# Shaping a minibinder against a bacterial phosphoribosyltransferase

The starting design is a 75-residue minibinder that lays its first strand alongside a strand of its target, a bacterial phosphoribosyltransferase, and rests its second helix against a neighbouring target helix.

Target sequence: MPAPAIPHRFPDRRAAGRALAWALSHYADRPNLQVLALPRGGVPVAYEVAQALAAPLDVLLVRKLGVPGQVELAMGAIAEQGARVLNDDIIAELGIPSRVIDEITELEQAEIARRARAYRGQRPPPELRDKTVIIVDDGLATGATMHAAVNCVRLQQPRWITVAVPVA

Starting binder: EPYRRWREDERIDIVIAASRGKARRRDKAEKELRELLELLADYADLNPAERERLLREFLKFAEKGKPVRIRVPIR

The predicted pose of the binder on its target:
């Protein structure tokens, strides 16, 4: 089946993306750029950024690791290529066994793999080491997803991370 | 430092493109930016006074539709 229809507000996201691309224009001469979109809403924004900077675009697939029984509370996050960050304070406070953390990690890794195939098919994820990475979302809502994304990207040792969002 | 790839002076940039908007939209954006800065402060050198200064700068520049660029040092 083809990809689902995009909501009518995506043209507003592209206009927001063009404004964000203007704000990022000083990156145009930087070598080794990589633009990463936080799906789904960040994709049209990041497309405009990547096009304006003549930079490769990919998705950043991040999943939060939820505390069992407390859906809003995250004990960590994972991304592709084995990236995992844990919140040691929450884990210690709640006494979460490492076996439970590993089980939840495996479930979320399987979901990341399914999403990676949907977005990229057989293409490998981008190499982030030593890159200038620009992580793009469509707004500041929650911030927790962006924080998790930054933590996971840091593990891949980029040269530089820029968090880029439009705000209405 | 043994084999860290990030240097101590490396930073995270936050770049925000704001539309010219009504005050109530700015109140929501201010709250959300405050939350992001608090989450990032755990590995950055941002005390509460610096966060407040950056928030005021955001409001000033966003009112005029100008980009806000925030650099968050990494510890």

Binder residues D13, V15, A17 and S19 form backbone hydrogen bonds along target I161, V163, V165 and V167. On one side of this pairing, binder V15 and A17 meet the target helix bearing A19, L20, A23 and L24. On the other, binder L36, L39 and Y43 follow the target helix bearing M146, H147 and R154.

The structures are modelled, and every effect on binding is a computed judgement of the predicted interface, not a measurement. Each round makes substitutions in the parent, the best design so far.

## The second helix and the paired strand

Q: What does Y43N, in the binder's second helix, do?

A: Computed binding goes up sharply, and Y43N enters the parent. The tyrosine lies against target R154, whereas asparagine finds no lasting partner. Elsewhere, binder E10 gains a salt bridge to target R154, binder G21 a backbone hydrogen bond to target H8, and binder L36 a contact with target G143, while binder W6 leaves target I161. Removing the bulky ring may let the whole binder settle differently.

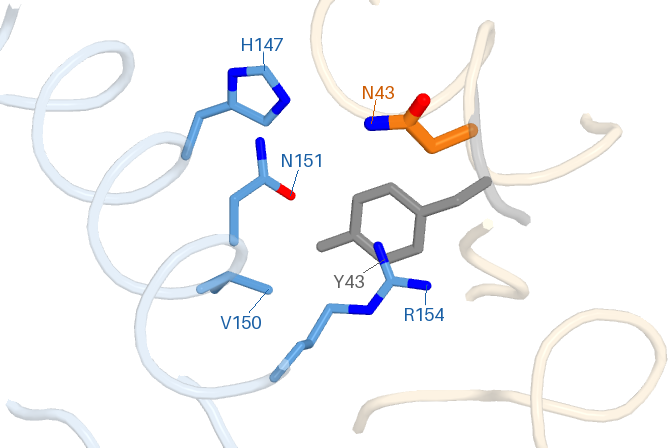
Y43N near target H147, N151 and R154, with the old side chain in gray, the new one in orange and target residues in blue. Throughout, dashed lines are the polar contacts of just the one model drawn; the text goes by what most predictions agree on, which may be fewer bonds.

Q: How does R11Y + D13E + L39I fare across the first strand and second helix?

A: It is predicted to bind worse, so the parent stays. Binder Y11 leans on target W160, which the arginine only grazes. The longer acid at position 13 keeps its hydrogen bond to target Y27 but trades the one to W160 for H26. Binder I39 stays against target G143 and H147 but loses A144, and binder G21 loses its bond to target H8. This round cannot separate the substitutions' effects.

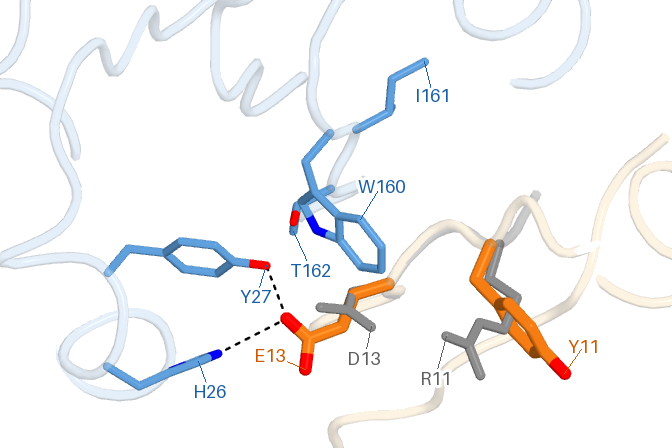
R11Y + D13E beside target H26, Y27 and W160.

## The end of the strand and its loop

Q: What happens with S19L, just past the first strand?

A: S19L is predicted to be severely damaging and is dropped. The parent's serine nestles against target R9 and F10 and hydrogen-bonds to the backbones of target V167 and A168. With leucine, the binder cannot be placed reliably. Leucine is larger and has no hydroxyl, so this spot probably needs a small, polar side chain.

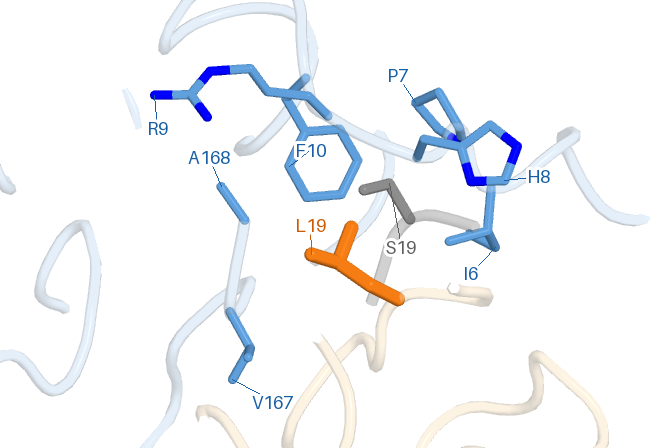
S19L among target R9, F10, V167 and A168.

Q: And the paired loop substitutions E10R + S19L?

A: Computed binding goes down steeply, and neither is kept. Arginine replaces the acid that pairs with target R154, while leucine again replaces the serine beside target R9 and F10. No dependable arrangement emerges from which to read new contacts. S19L alone is enough to produce such a result, so little is learned about E10R.

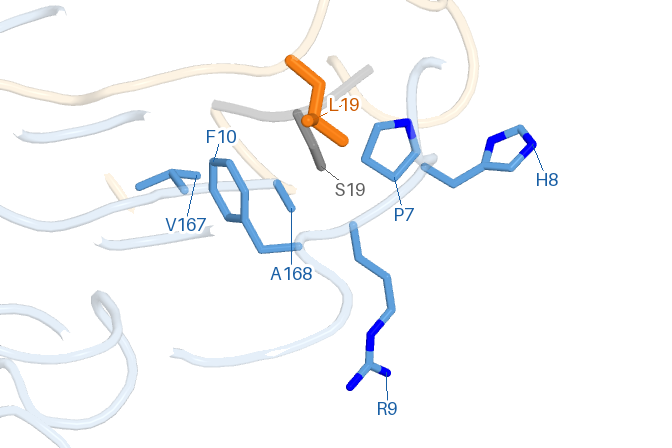
S19L with target P7, H8, R9 and A168.

Q: What follows from A17S in the first strand?

A: The design is predicted to bind worse, and alanine stays. Both residues touch target A19 and L20 and pair with the backbones of target V165 and V167, although the bond from binder G21 to target H8 disappears. A plausible cost is that the hydroxyl gives up water to sit against nonpolar side chains that cannot hydrogen-bond with it.

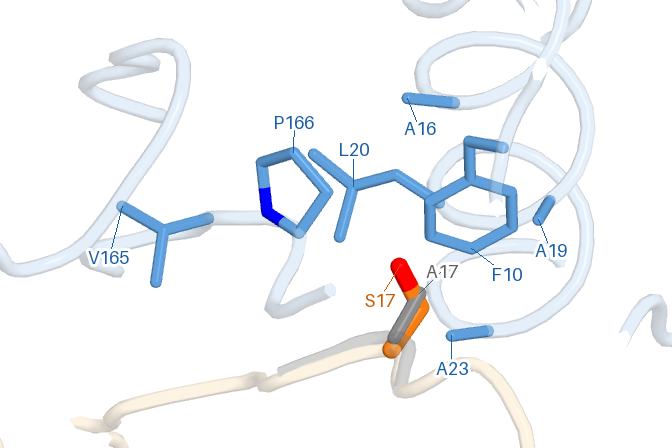
A17S facing target A19, L20 and V165.

## Nonpolar contacts on either side of the strand

Q: What does L39I do alone in the second helix?

A: Computed binding goes down a long way, leaving the parent unchanged. Leucine touches target G143, A144 and H147, while isoleucine, which branches nearer the backbone, misses A144. Farther off, binder E10 loses its salt bridge to target R154, and binder R20 and G21 let go of target H8. In this parent, the altered shape may disturb how the binder is seated.

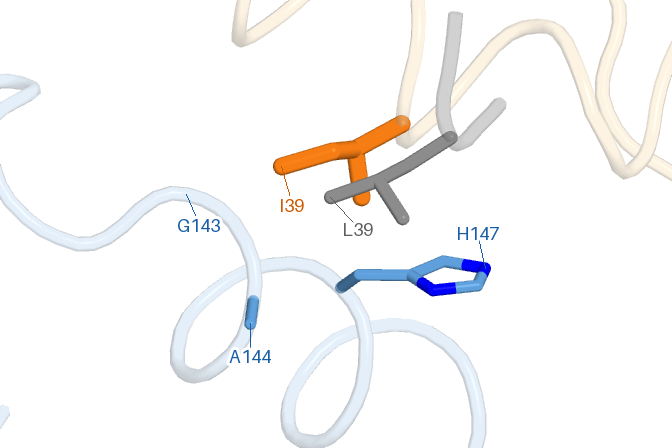
L39I against target G143, A144 and H147.

Q: How about R7P + I12L, in the first helix and first strand?

A: The pair is predicted to be strongly damaging and is discarded. Binder position 7 has no persistent target contact either way, and position 12 touches target I161 in both forms. Binder R11 gains contact with target W160 and binder N43 bonds to target N151, but binder G21 releases target H8. Proline can disrupt a helix, though its effect is not isolated here.

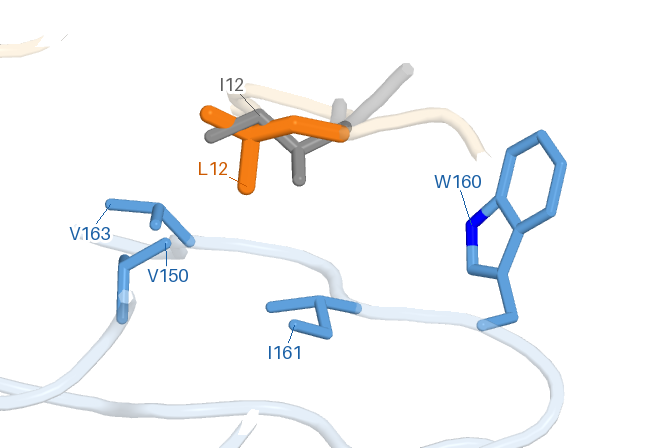
I12L near target V150, I161 and V163.

Q: What is the effect of V15L, midway along the paired strand?

A: V15L is predicted to bind far worse, so valine remains. Valine fits against target A23, L24 and T162 while its backbone pairs with target V163 and V165. The leucine version has no trustworthy bound position. Valine favors strand geometry, and the longer leucine may also crowd the target helix.

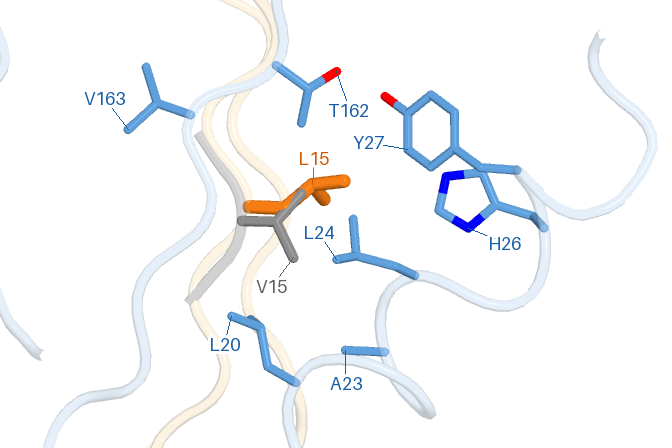
V15L beside target A23, L24 and T162.

## The flanking loops and the second helix

Q: What does E10R do alone, in the loop before the first strand?

A: It is predicted to be advantageous and joins the parent. The salt bridge to target R154 gives way to an arginine close to that same positive residue. Like charges ordinarily repel, so the contacts do not explain the gain.

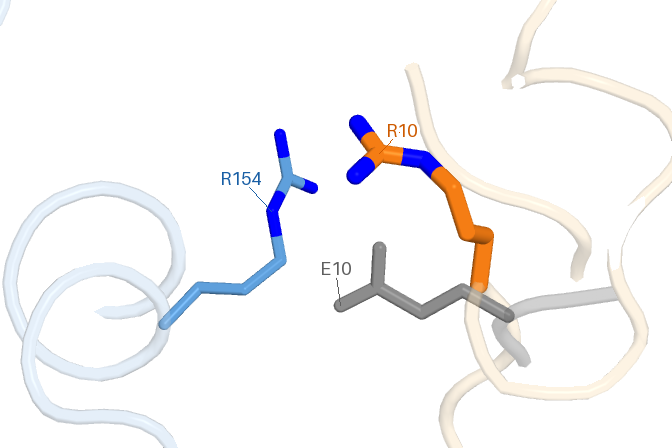
E10R next to target R154.

Q: How does S19L + E38A + L39I perform across the loop and second helix?

A: Computed binding goes down heavily, and the set is rejected. In the parent, binder S19 bonds to the backbones of target H8, V167 and A168, binder L39 touches target A144 and H147, and binder E38 has no regular partner. The variant's placement is too uncertain to describe. Its resemblance to the earlier S19L designs makes that substitution the likely cause.

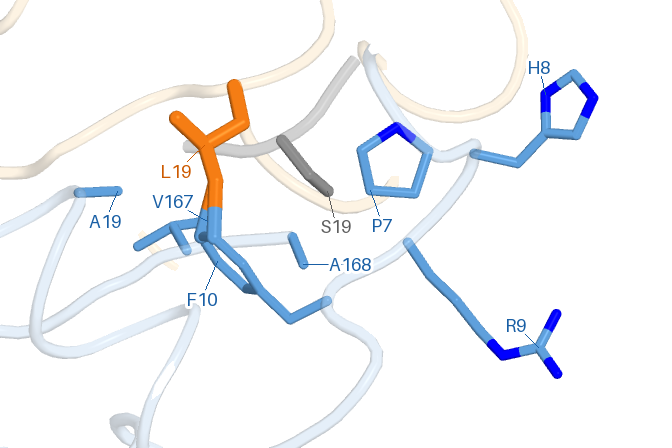
S19L surrounded by target H8, R9, F10 and A168.

Q: What comes of E32L in the second helix?

A: This design is predicted to bind worse and is set aside. Glutamate lies against target L140 and A141, whereas leucine turns to target V165. Binder E35 also gains a hydrogen bond to the backbone of target G143. These new contacts look reasonable and offer no clear reason for the decline.

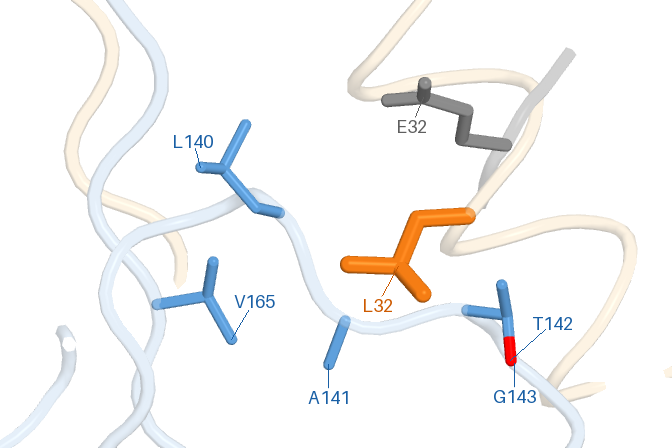
E32L near target L140, A141 and V165.

Q: What about R10L + F58Y + R69L, in a loop, the third helix and the second strand?

A: Together they are predicted to be highly damaging, and the parent stands. Binder L10 replaces a like-charge approach with packing against target R154, P158, W160 and I161. Binder position 58 only brushes target V167 either way. Binder L69 loses arginine's hydrogen bond to the backbone of target A23 and most of its contact with H26. Binder I12, L40 and I74 also lose packing. These losses may outweigh the gains, but no single substitution can be blamed.

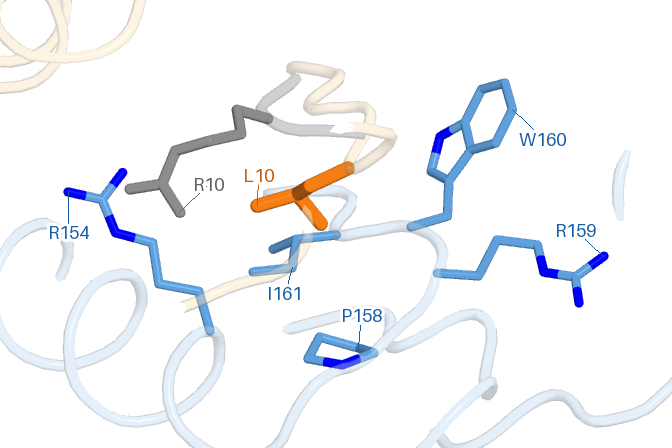
R10L by target R154, P158, W160 and I161, with the old binder overlaid on the new pose.

## The strand's polar contacts and the helix faces

Q: What results from D13E + R24A, in the first strand and second helix?

A: Computed binding goes up, and both pass into the parent. Binder E13 keeps its backbone pairing and hydrogen-bonds to target H26 and Y27, where aspartate bonds to Y27 and W160. Binder position 24 has no stable target contact before or after. Binder F58 settles onto target V167, while binder P67 leaves target W22. Glutamate's reach may help, but D13E also appears in an earlier losing combination and is not isolated in either.

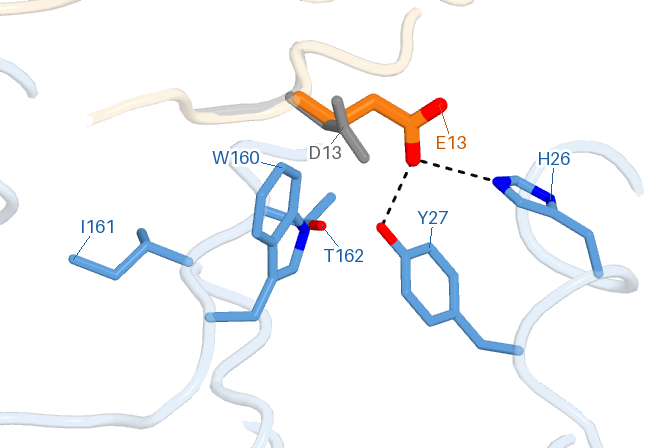
D13E with target H26, Y27 and W160.

Q: How does E32L + L39I + I74L fare, in the second helix and the tail?

A: The combination is predicted to bind better and becomes the parent. The binder shifts: its position 32 moves from target L140 and A141 to T142, V165 and V167, and its I39 reaches target M146 and V150 as well as H147. Binder position 74 stays against target R154. Binder R10 and R11 gain bonds to the backbones of target P158 and I161, respectively, while some strand packing is lost.

E32L and L39I are each predicted to be damaging alone in earlier parents. They may suit the shifted arrangement together, although I74L or the intervening substitutions could also matter.

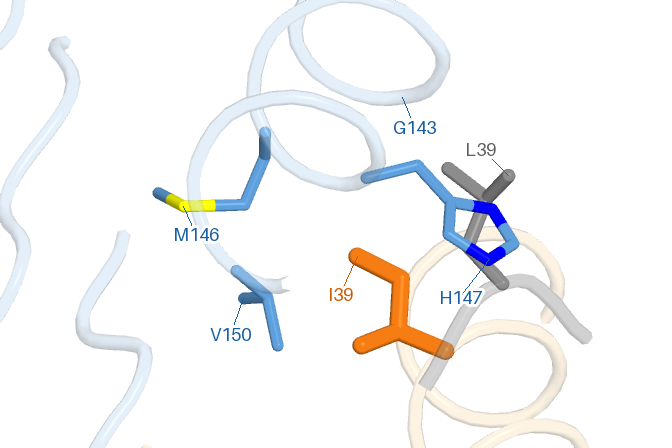
L39I against target M146, H147 and V150, with the old binder overlaid on the new pose.

Q: What does Y3F do in the first helix?

A: It is predicted to be tolerated, with essentially no change, so the parent keeps tyrosine. Neither ring holds a target contact, which may be why the hydroxyl matters little. Elsewhere, binder R69 meets target H26, binder R71 nears the like-charged target R30, and binder R10 loses its bond to target P158.

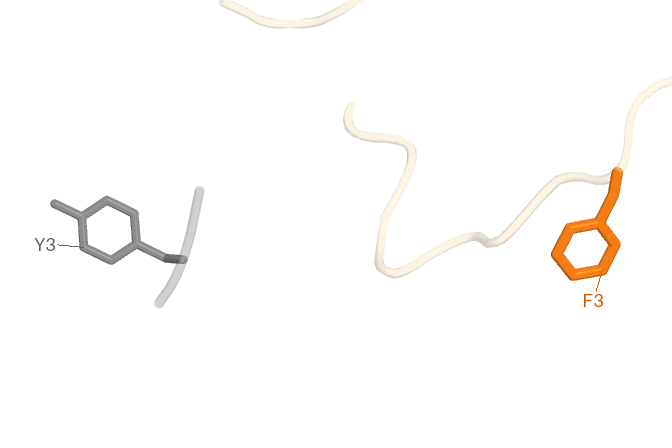
Y3F with the old binder overlaid on the new pose and no target residue near enough to draw.

Q: What happens with E13I + G21W + L32Q, spanning strand, loop and helix?

A: Computed binding goes down markedly, and none is retained. Binder I13 keeps the backbone pairing and touches target T162 but cannot hydrogen-bond to target H26 and Y27. Binder W21, like the glycine, finds no consistent partner. Binder Q32 leaves target T142, V165 and V167 for L140. The binder shifts, losing the bonds from its R10 and R11 to the target backbone. Mismatched polarity at positions 13 and 32 is a plausible cause, though the effects are not separated.

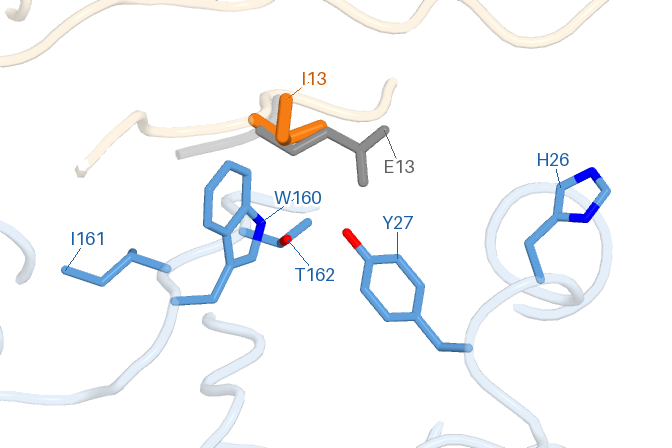
E13I beside target H26, Y27 and T162.

## The whole interface

The best design carries E10R + D13E + R24A + E32L + L39I + Y43N + I74L and is predicted to bind far better than the start, with a confidently modelled interface.

Final binder: EPYRRWREDRRIEIVIAASRGKAARRDKAEKLLRELLEILADNADLNPAERERLLREFLKFAEKGKPVRIRVPLR

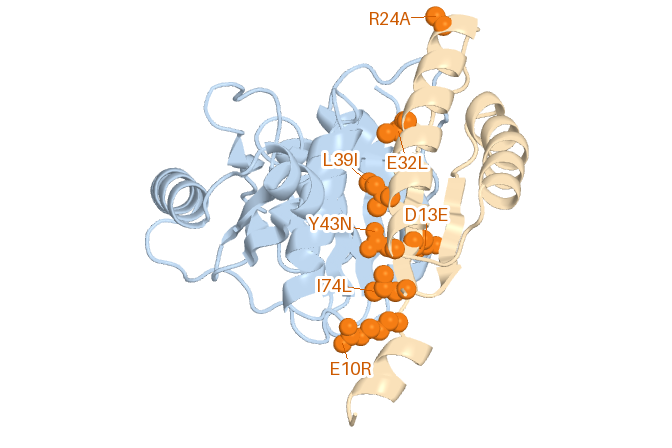
The final complex, with the target in pale blue, the binder in pale orange and side chains that differ from the start as orange spheres.

The predictions favor a binder strand whose positions 11, 13, 15 and 17 pair with the target backbone from I161 to V167. Compact nonpolar side chains, valine at 15 and alanine at 17, suit the adjacent target helix. An acid at binder position 13 reaches target Y27 and, as glutamate, H26, while serine at 19 fits the target loop around H8.

On the binder's second helix, the favored face has L32 and L36 against the target's strand valines, I39 against target M146, H147 and V150, and asparagine in place of tyrosine at 43, hydrogen-bonding to target R154. Binder L32 and I39 are supported only as a set with L74. Arginine is preferred to glutamate at binder position 10, where it ends up beside target P158 and R159.

The predictions argue against leucine at binder positions 15 and 19, serine at 17, and E32L or L39I made alone. Less directly, they also discourage proline in the first helix and removing the hydrogen-bonding side chains at binder positions 13 and 69.